Student: Which surface of this HTH domain-containing protein does the minibinder cover?

The target: MAKKIISDMVFKNIHPPDYKKRLTIRDFSEVIVRRLGVKRKESRADHAKLLEELLKMKRENIPVSIDQIAEYLGVSKSQAYEEIRKWRTLGLIEFVKIPVGADFVKGYMLSAPTVNRLIDKVESSFSAFIRRTRRISKDFDDVLQLELARASQNTPSGDIINSKLDAQTTDTQTEPNNEKDPGTEQEHQENINADIDNN

The starting binder: MTFYVFVNGQPRFRVEQKGNLALQYTAQYVGDEIEWQLIQTSPTDEDELEMIEVVFELIDSFLDSVDDDEDVSIKIIPGSSLEEYLASR

Structure prediction before any mutation:
């Protein structure tokens, strides 16, 4: 895996569909894409249609082009790149190259054939985040426990503090070194004129 | 083909195809002008999707380096759409 597991994930606790109604595929698709955080509430991009069409194409093993993605979403190609990046970050789609004769068909495909299997991918990424957070929390609890013990001893003239410090210094948690990719940020001006709006 | 990455409304990166290479540039501001500084090259085919994947990797690396406190808005603008994008704002 060349890419980091999710570095920024926003989930919405969107209510389940109203099962007392007759529900359509679209009703489910709408809830799913909102709960996964790929669709903002105010967005006009049709992520539900994108999900439905990607499921059809995955079943047929056909990669989807960015032009098709823009068409499904009902947005410009520029917007489609931004929207599909969200799907890629969550691990829901992947870029593929499929041999066809002497050539390749390139495009995006769902990383799994069903929504339940797609959820497995998201769960795996979230579990990794939780495991790392638990390690940090355990380290925090250990440090706090030592500080509270020191405070409760009221700094006696005895040597209790020295023996606690010796025990602390012999425990080292080791993680493999993280690789660092350089990121350089610079603002662009003047070769590209005028105001540029961010969202 | 060329792609621009705008961060908070300002050009920040440019990815340009030259033959079988994707050239990755960062914006270096000299006064009001930009000197595009080459930071990396990668192999690529003459394929829009392979180029956009290079752009996604660059954005991922950038976001990993940004402070979690900061809101960052990312826009990806194909070179062919740059004038239209600037005019719409």
């Amino acid at each position: 895996m060349a890419k980091k597991i999710i570095s920024d994930m926003v989930f919405k606790n969107i209510h389940p569909p109203d099962y007392k109604k007759r529900l359509t595929i679209r009703d489910f698709s709408e809830v799913i894409v909102r709960r996964l955080g790929v669709k903002r509430k105010e967005s006009r991009a049709d992520h539900a249609k994108l999900l439905e069409e990607l499921l059809k194409m995955k079943r047929e093993n056909i990669p989807v082009s960015i032009d098709q993605i823009a068409e499904y979403l009902g947005v410009s190609k520029s917007q489609a790149y931004e929207e599909i990046r969200k799907w890629r970050t969550l691990g829901l789609i992947e870029f593929v190259k499929i041999p066809v004769g002497a050539d390749f068909v390139k495009g995006y495909m769902l990383s799994a054939p069903t929504v339940n299997r797609l959820i497995d991918k998201v769960e795996s990424s979230f579990s990794a985040f939780i495991r790392r957070t638990r390690r940090i929390s355990k380290d925090f609890d250990d440090v706090l426990q030592l500080e509270l013990a020191r405070a409760s001893q009221n700094t006696p003239s005895g040597d209790i503090i020295n023996s606690k410090l010796d025990a602390q210094t012999t425990d080292t948690q080791t993680e493999p070194n993280n690789e660092k990719d350089p990121g350089t940020e610079q603002e662009h001006q003047e070769n590209i004129n005028a105001d540029i709006d961010n969202n | 083909m060329t792609f621009y990455v705008f961060v908070n409304g300002q050009p920040r990166f440019r990815v340009e195809q030259k033959g079988n290479l994707a050239l990755q540039y960062t914006a270096q501001y000299v006064g009001d002008e930009i000197e595009w500084q080459l930071i990396q090259t990668s192999p690529t085919d003459e394929d829009e999707l392979e180029m956009i994947e290079v752009v996604f990797e660059l954005i991922d690396s950038f976001l990993d380096s940004v402070d979690d406190d900061e809101d960052v808005s990312i826009k990806i603008i194909p070179g062919s759409s740059l004038e239209e994008y600037l005019a719409s704002r």

Tutor: A patch of helices and strands, where the target's Ile66, Tyr81, Ile84, Phe95 and Tyr108 lie among its basic Lys77, Arg85, Arg88, Lys97 and Lys106. The binder presents its first helix, the preceding loop, and its first and fifth strands. All structures and binding effects here come from prediction, not laboratory measurement.

Student: Call this binder the reference until a variant beats it. Is the target predicted to be bound less tightly with asparagine in place of the binder's Phe6, methionine in place of Arg12 and valine in place of Leu63?

Tutor: No, about equally tightly, so the reference stays. Positions 6 and 12 have no steady target contact before or after, and Leu63 only grazes target Arg85, a touch valine loses. The pose shifts, but these swaps seem peripheral.

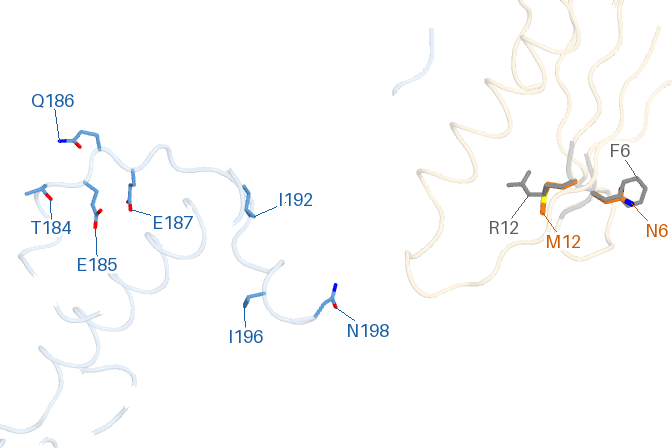
Positions 6 and 12 with target residues including Glu185 and Gln186, old side chains gray, new ones orange and the target's blue. Here and below, any dashes link polar atoms that lie close in one sampled model; only those that persist from model to model count as bonds in the text.

Student: Does a variant with arginine in place of Gln28, alanine in place of Asp32, phenylalanine in place of Trp36 and leucine in place of Glu57 show enhanced predicted affinity?

Tutor: No, greatly diminished, with no reliable pose. Only Glu57 had a steady contact, a salt bridge to target Arg88 that leucine cannot make. That may matter, though the other swaps could disturb the fold.

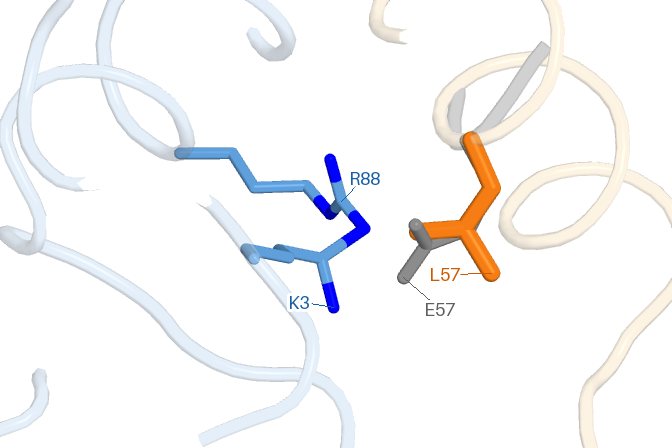
Leucine at 57, overlaid on the reference pose, with target Lys3 and Arg88.

Student: Would I regret ordering arginine in place of Lys18, valine in place of Ile34, leucine in place of Ile52 and proline in place of Val72?

Tutor: No, predicted binding improves, and this becomes the reference. Of these positions, only 52 steadily meets the target: isoleucine rests against target Tyr81, while leucine also reaches Ile66. Better nonpolar packing is plausible, though no swap is isolated. The pose shifts, and binder Glu48 stops packing against target Lys77.

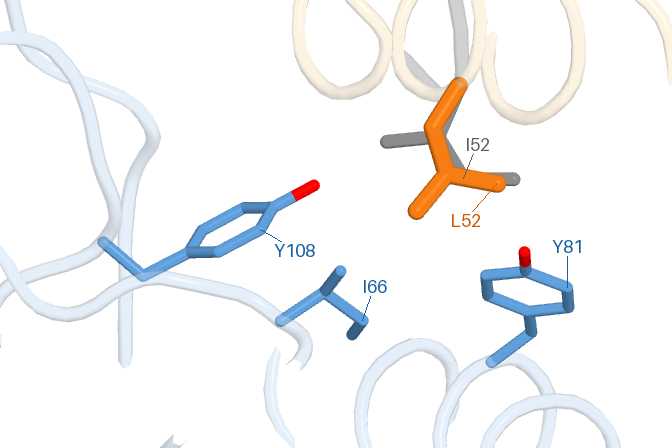
Leucine at 52 with target Ile66, Tyr81 and Tyr108.

Student: Is the modelled grip looser with asparagine in place of Glu57 and phenylalanine in place of Asp60?

Tutor: Yes, much looser, and the binder cannot be placed confidently. Both acids paired with target Arg88. Neither replacement is charged, which probably leaves that arginine short of partners.

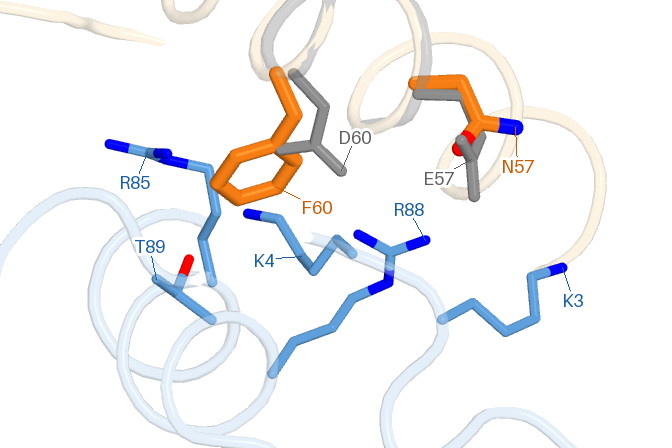
Asparagine at 57 and phenylalanine at 60, overlaid on the reference pose, with target Arg85, Arg88 and Thr89.

Student: Do glycine in place of Leu49 and aspartate in place of Glu57 enhance predicted affinity?

Tutor: Yes, and both are carried forward. Aspartate keeps the bridge to target Arg88. Leu49 lay against target Ile66, Phe95 and Tyr108, whereas glycine merely brushes the last two. Binder Glu48 gains packing on target Ile66, while binder Lys75 loses it on target Glu82. Perhaps removing bulk lets the helix settle, but the contacts don't clearly explain the gain.

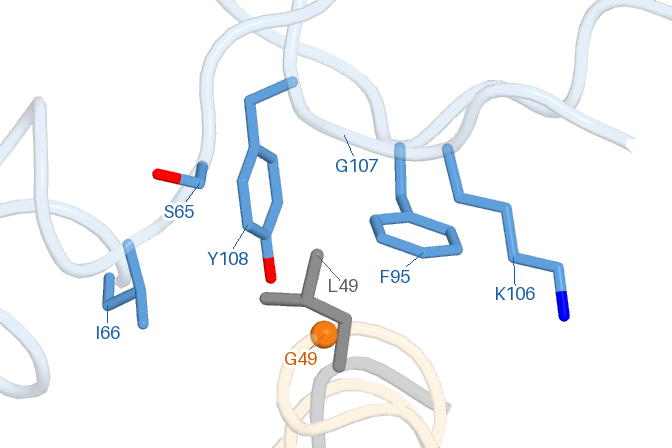
Glycine at 49 with target Ile66, Phe95 and Tyr108.

Student: Would I regret methionine in place of Phe3, leucine in place of Phe56 and glutamate in place of Asp64?

Tutor: No, computed binding improves, making this the reference. Methionine keeps the contact with target Tyr81, and position 64 leaves target Lys3. Leucine at 56 retains target Arg85 and Arg88 but gives up Ile84, which binder Leu52 picks up as the pose shifts. Binder Glu48 and Pro78 gain packing on target Lys77 and Ser78 respectively, while binder Ile59 loses it on target Arg85. The slimmer side chains may seat better, but the credit is shared.

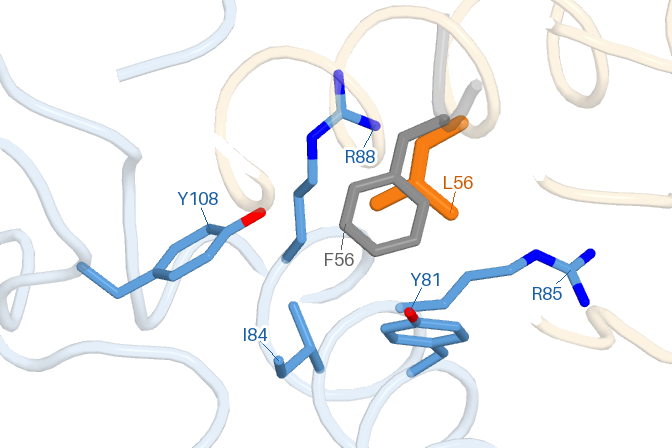
Leucine at 56 with target Ile84, Arg85 and Arg88.

Student: Is binding expected to loosen with glutamate in place of Leu52, glutamate in place of Asp57, serine in place of Glu64 and histidine in place of Lys75?

Tutor: Yes, sharply, with no dependable pose. Leu52 nestled among target Ile66, Tyr81 and Ile84, where burying a charge is likely costly. Lys75 formed a salt bridge with target Glu82 that mostly neutral histidine would weaken. The others are less suspect: Glu57 served earlier references, and Glu64 had no steady contact.

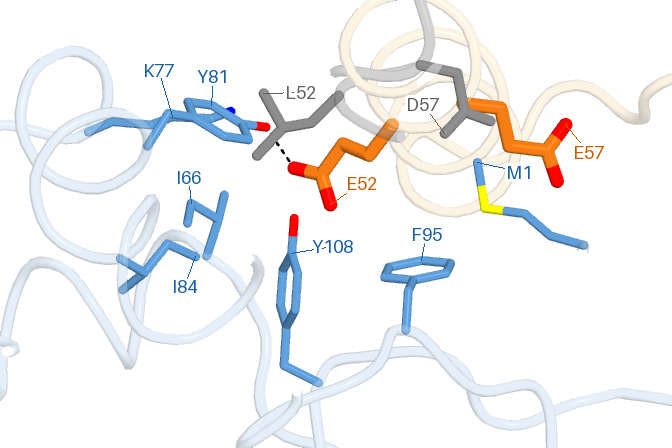
Glutamates at 52 and 57 with target Ile66, Tyr81 and Ile84.

Student: Is predicted affinity enhanced by aspartate in place of Glu48, alanine in place of Ile59 and methionine in place of Lys75?

Tutor: No, greatly diminished. Aspartate still pairs with target Lys77 and stays near the like-charged Asp67, but loses glutamate's packing on Ile66, Lys77 and Tyr81 and its hydrogen bond to Tyr81, suggesting reach matters. Methionine touches target Glu82 without a salt bridge, and alanine loses a faint touch on target Arg85. Binder Leu52 also trades target Ile84 for Tyr108.

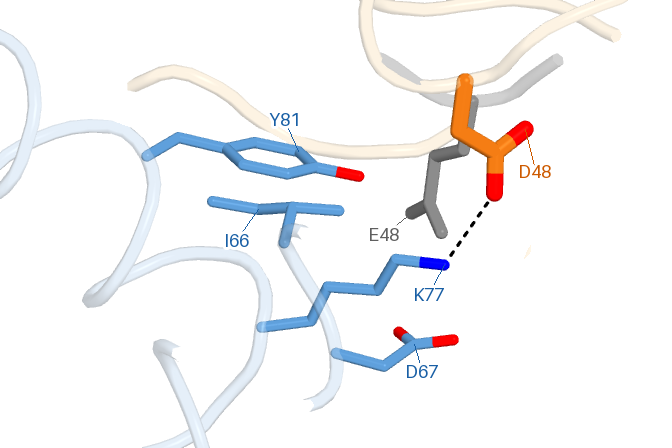
Aspartate at 48 with target Ile66, Asp67, Lys77 and Tyr81.

Student: Would I regret ordering tyrosine in place of Leu52 and tryptophan in place of Ile74?

Tutor: Probably; predicted binding gets far worse. Tyrosine keeps target Tyr81 but loses Ile66 and Ile84. Tryptophan retains target Arg85 and adds Glu82 and Arg40, including a backbone hydrogen bond to the latter. The pose shifts and new salt bridges form, but binder Met3 leaves target Tyr81 and binder Glu48 leaves target Ile66. The added contacts apparently cannot repay the lost nonpolar fit.

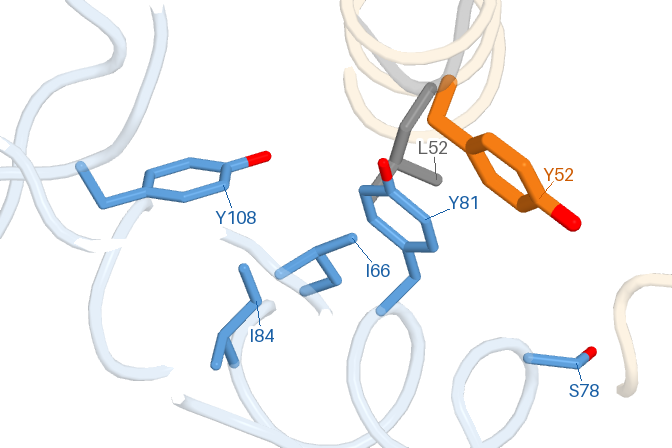
Tyrosine at 52 with target Ile66, Tyr81 and Ile84.

Student: Is the target predicted to be held less tightly with tyrosine in place of Met3, valine in place of Gly49 and lysine in place of Ile77?

Tutor: Yes, far less, and no convincing pose emerges. Met3 leaned on target Tyr81, Gly49 skimmed target Ile66, Phe95 and Tyr108, and Ile77 grazed target Ser78. Branched valine might crowd the helix, yet earlier references accommodated leucine there, so the cause is unclear.

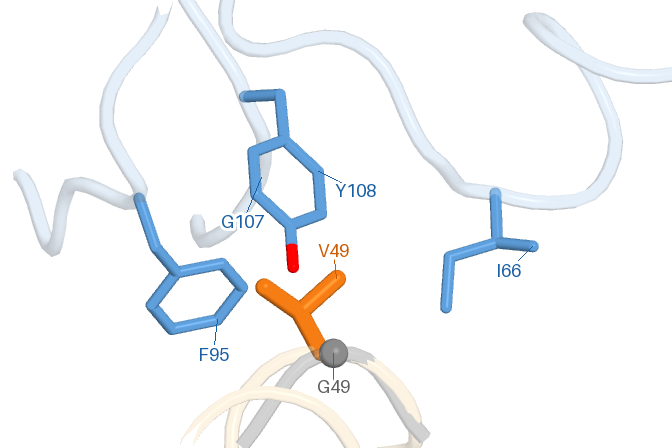
Valine at 49, overlaid on the reference pose, with target Ile66, Phe95 and Tyr108.

Student: Do arginine in place of Glu50 and arginine in place of Leu52 raise computed affinity?

Tutor: No, it falls steeply, leaving the pose uncertain. Glu50 bridged target Lys97 and Lys106, which should repel arginine. The other arginine brings charge into Leu52's nonpolar site. Either could be enough.

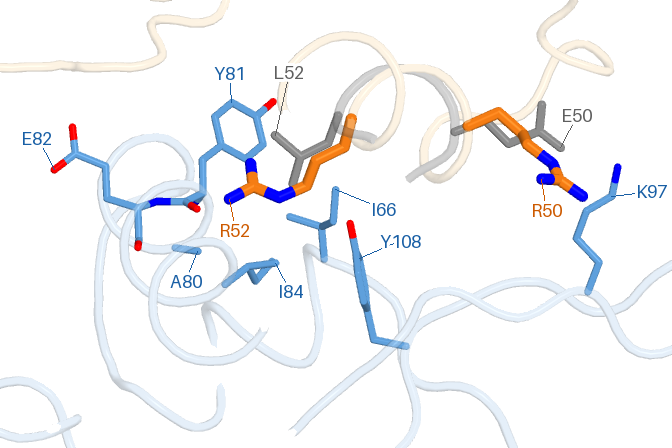
Arginines at 50 and 52, overlaid on the reference pose, with target Ile66, Tyr81, Ile84 and Lys97.

Student: Would I regret phenylalanine in place of Asp45 and aspartate in place of Glu53?

Tutor: Probably; expected binding is much worse, without a trustworthy pose. Phenylalanine cannot keep Asp45's salt bridge to target Lys106. Glu53 lay across target Phe95, bridged Arg88 and hydrogen-bonded to Tyr108; aspartate has the charge but may be too short to do all that.

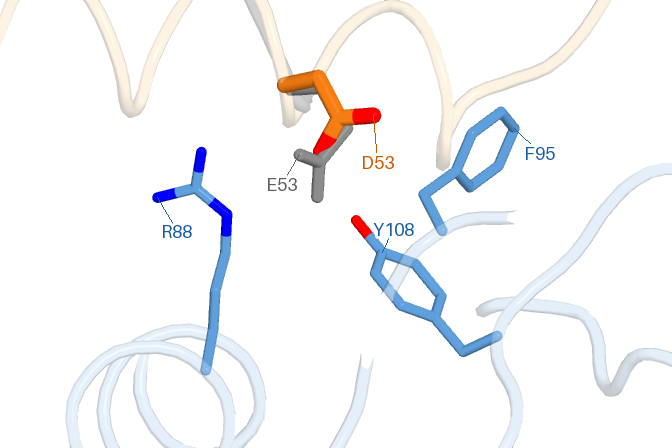
Aspartate at 53, overlaid on the reference pose, with target Arg88, Phe95 and Tyr108.

Student: Does modelled binding weaken with leucine in place of Glu53 and tyrosine in place of Leu56?

Tutor: Yes, greatly, with no credible placement. Leucine cannot supply Glu53's salt bridge or hydrogen bond. Tyrosine adds bulk where Leu56 met target Arg85 and Arg88, but phenylalanine once fitted there, so I suspect position 53 more.

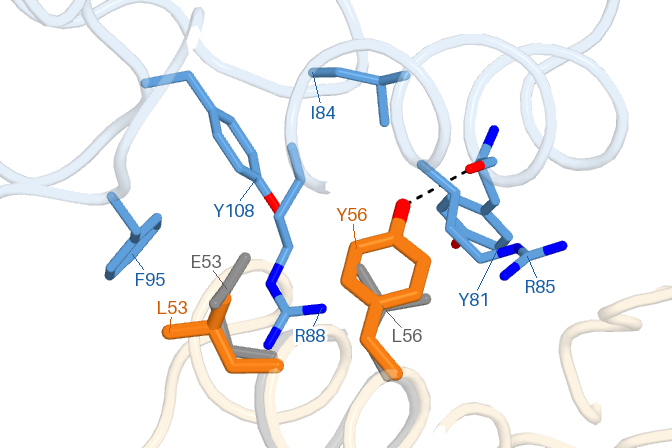
Leucine at 53 and tyrosine at 56 with target Arg85, Arg88, Phe95 and Tyr108.

Student: Does the variant with phenylalanine in place of Met3 and tyrosine in place of Glu50 show enhanced predicted affinity?

Tutor: No, much diminished. Phenylalanine still meets target Tyr81. Tyrosine lies against target Phe95, Lys97 and Lys106, but the salt bridges to those lysines vanish, suggesting touch cannot replace charge. Binder Glu48, Leu52 and Pro78 also lose packing on target Tyr81, Ile84 and Ser78 respectively.

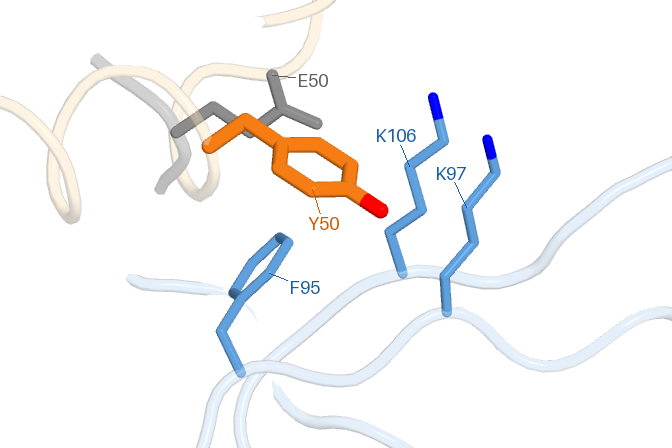
Tyrosine at 50 with target Phe95, Lys97 and Lys106.

Student: Would I regret ordering tyrosine in place of Asp45, threonine in place of Gly49, tryptophan in place of Leu52 and tyrosine in place of Ile77?

Tutor: Probably; predicted binding drops heavily, and the pose is unresolved. Asp45's charge pairing with target Lys106 is removed, and the other swaps add bulk near target Phe95, Ile66 and Ser78. Tryptophan may overfill Leu52's site, but blame cannot be apportioned.

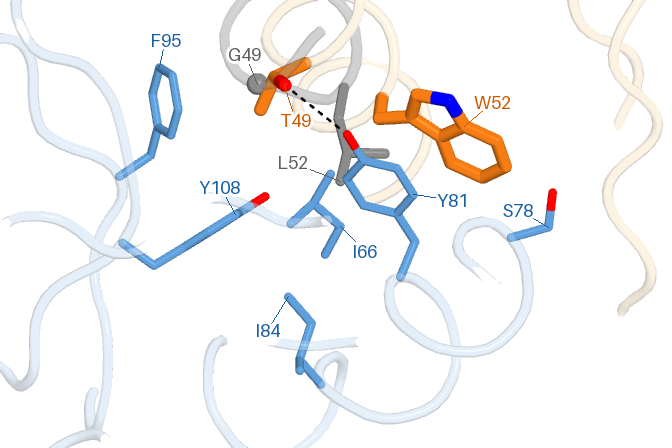
Threonine at 49 and tryptophan at 52 with target Ile66, Tyr81, Phe95 and Tyr108.

Student: Which design comes out best, and what does this target want?

Tutor: The reference that introduced Met3, Leu56 and Glu64, also carrying Arg18, Val34, Gly49, Leu52, Asp57 and Pro72. It has a confidently modelled interface and far better predicted binding than the start.

Its sequence: MTMYVFVNGQPRFRVEQRGNLALQYTAQYVGDEVEWQLIQTSPTDEDEGEMLEVVLDLIDSFLESVDDDEDPSIKIIPGSSLEEYLASR

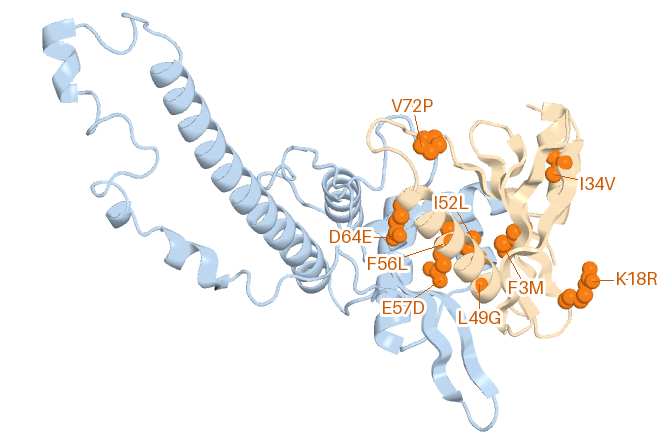
The final complex, target pale blue and binder pale orange, with changed side chains as orange spheres.

Tutor: The predictions favor binder acids facing the target's bases: Asp45 for Lys106, Glu48 for Lys77, Glu50 for Lys97 and Lys106, and Glu53, Asp57 and Asp60 for Arg88. Glutamate's length seems useful at 48 and 53, which also hydrogen-bond to target tyrosines, while either acid serves at 57.

They also favor modest nonpolar side chains: Leu52 among target Ile66, Tyr81 and Ile84, Leu56 against target Arg85 and Arg88, and Met3 on target Tyr81, with glycine at 49. At the edge, binder Lys75 pairs with target Glu82, and binder Ile76 makes a backbone hydrogen bond to target Ser78.

Since the swaps come in groups, each preference is an inference, but the predictions argue against neutralizing or reversing those acids, shortening Glu48 or Glu53, and putting a charge or large ring at 52.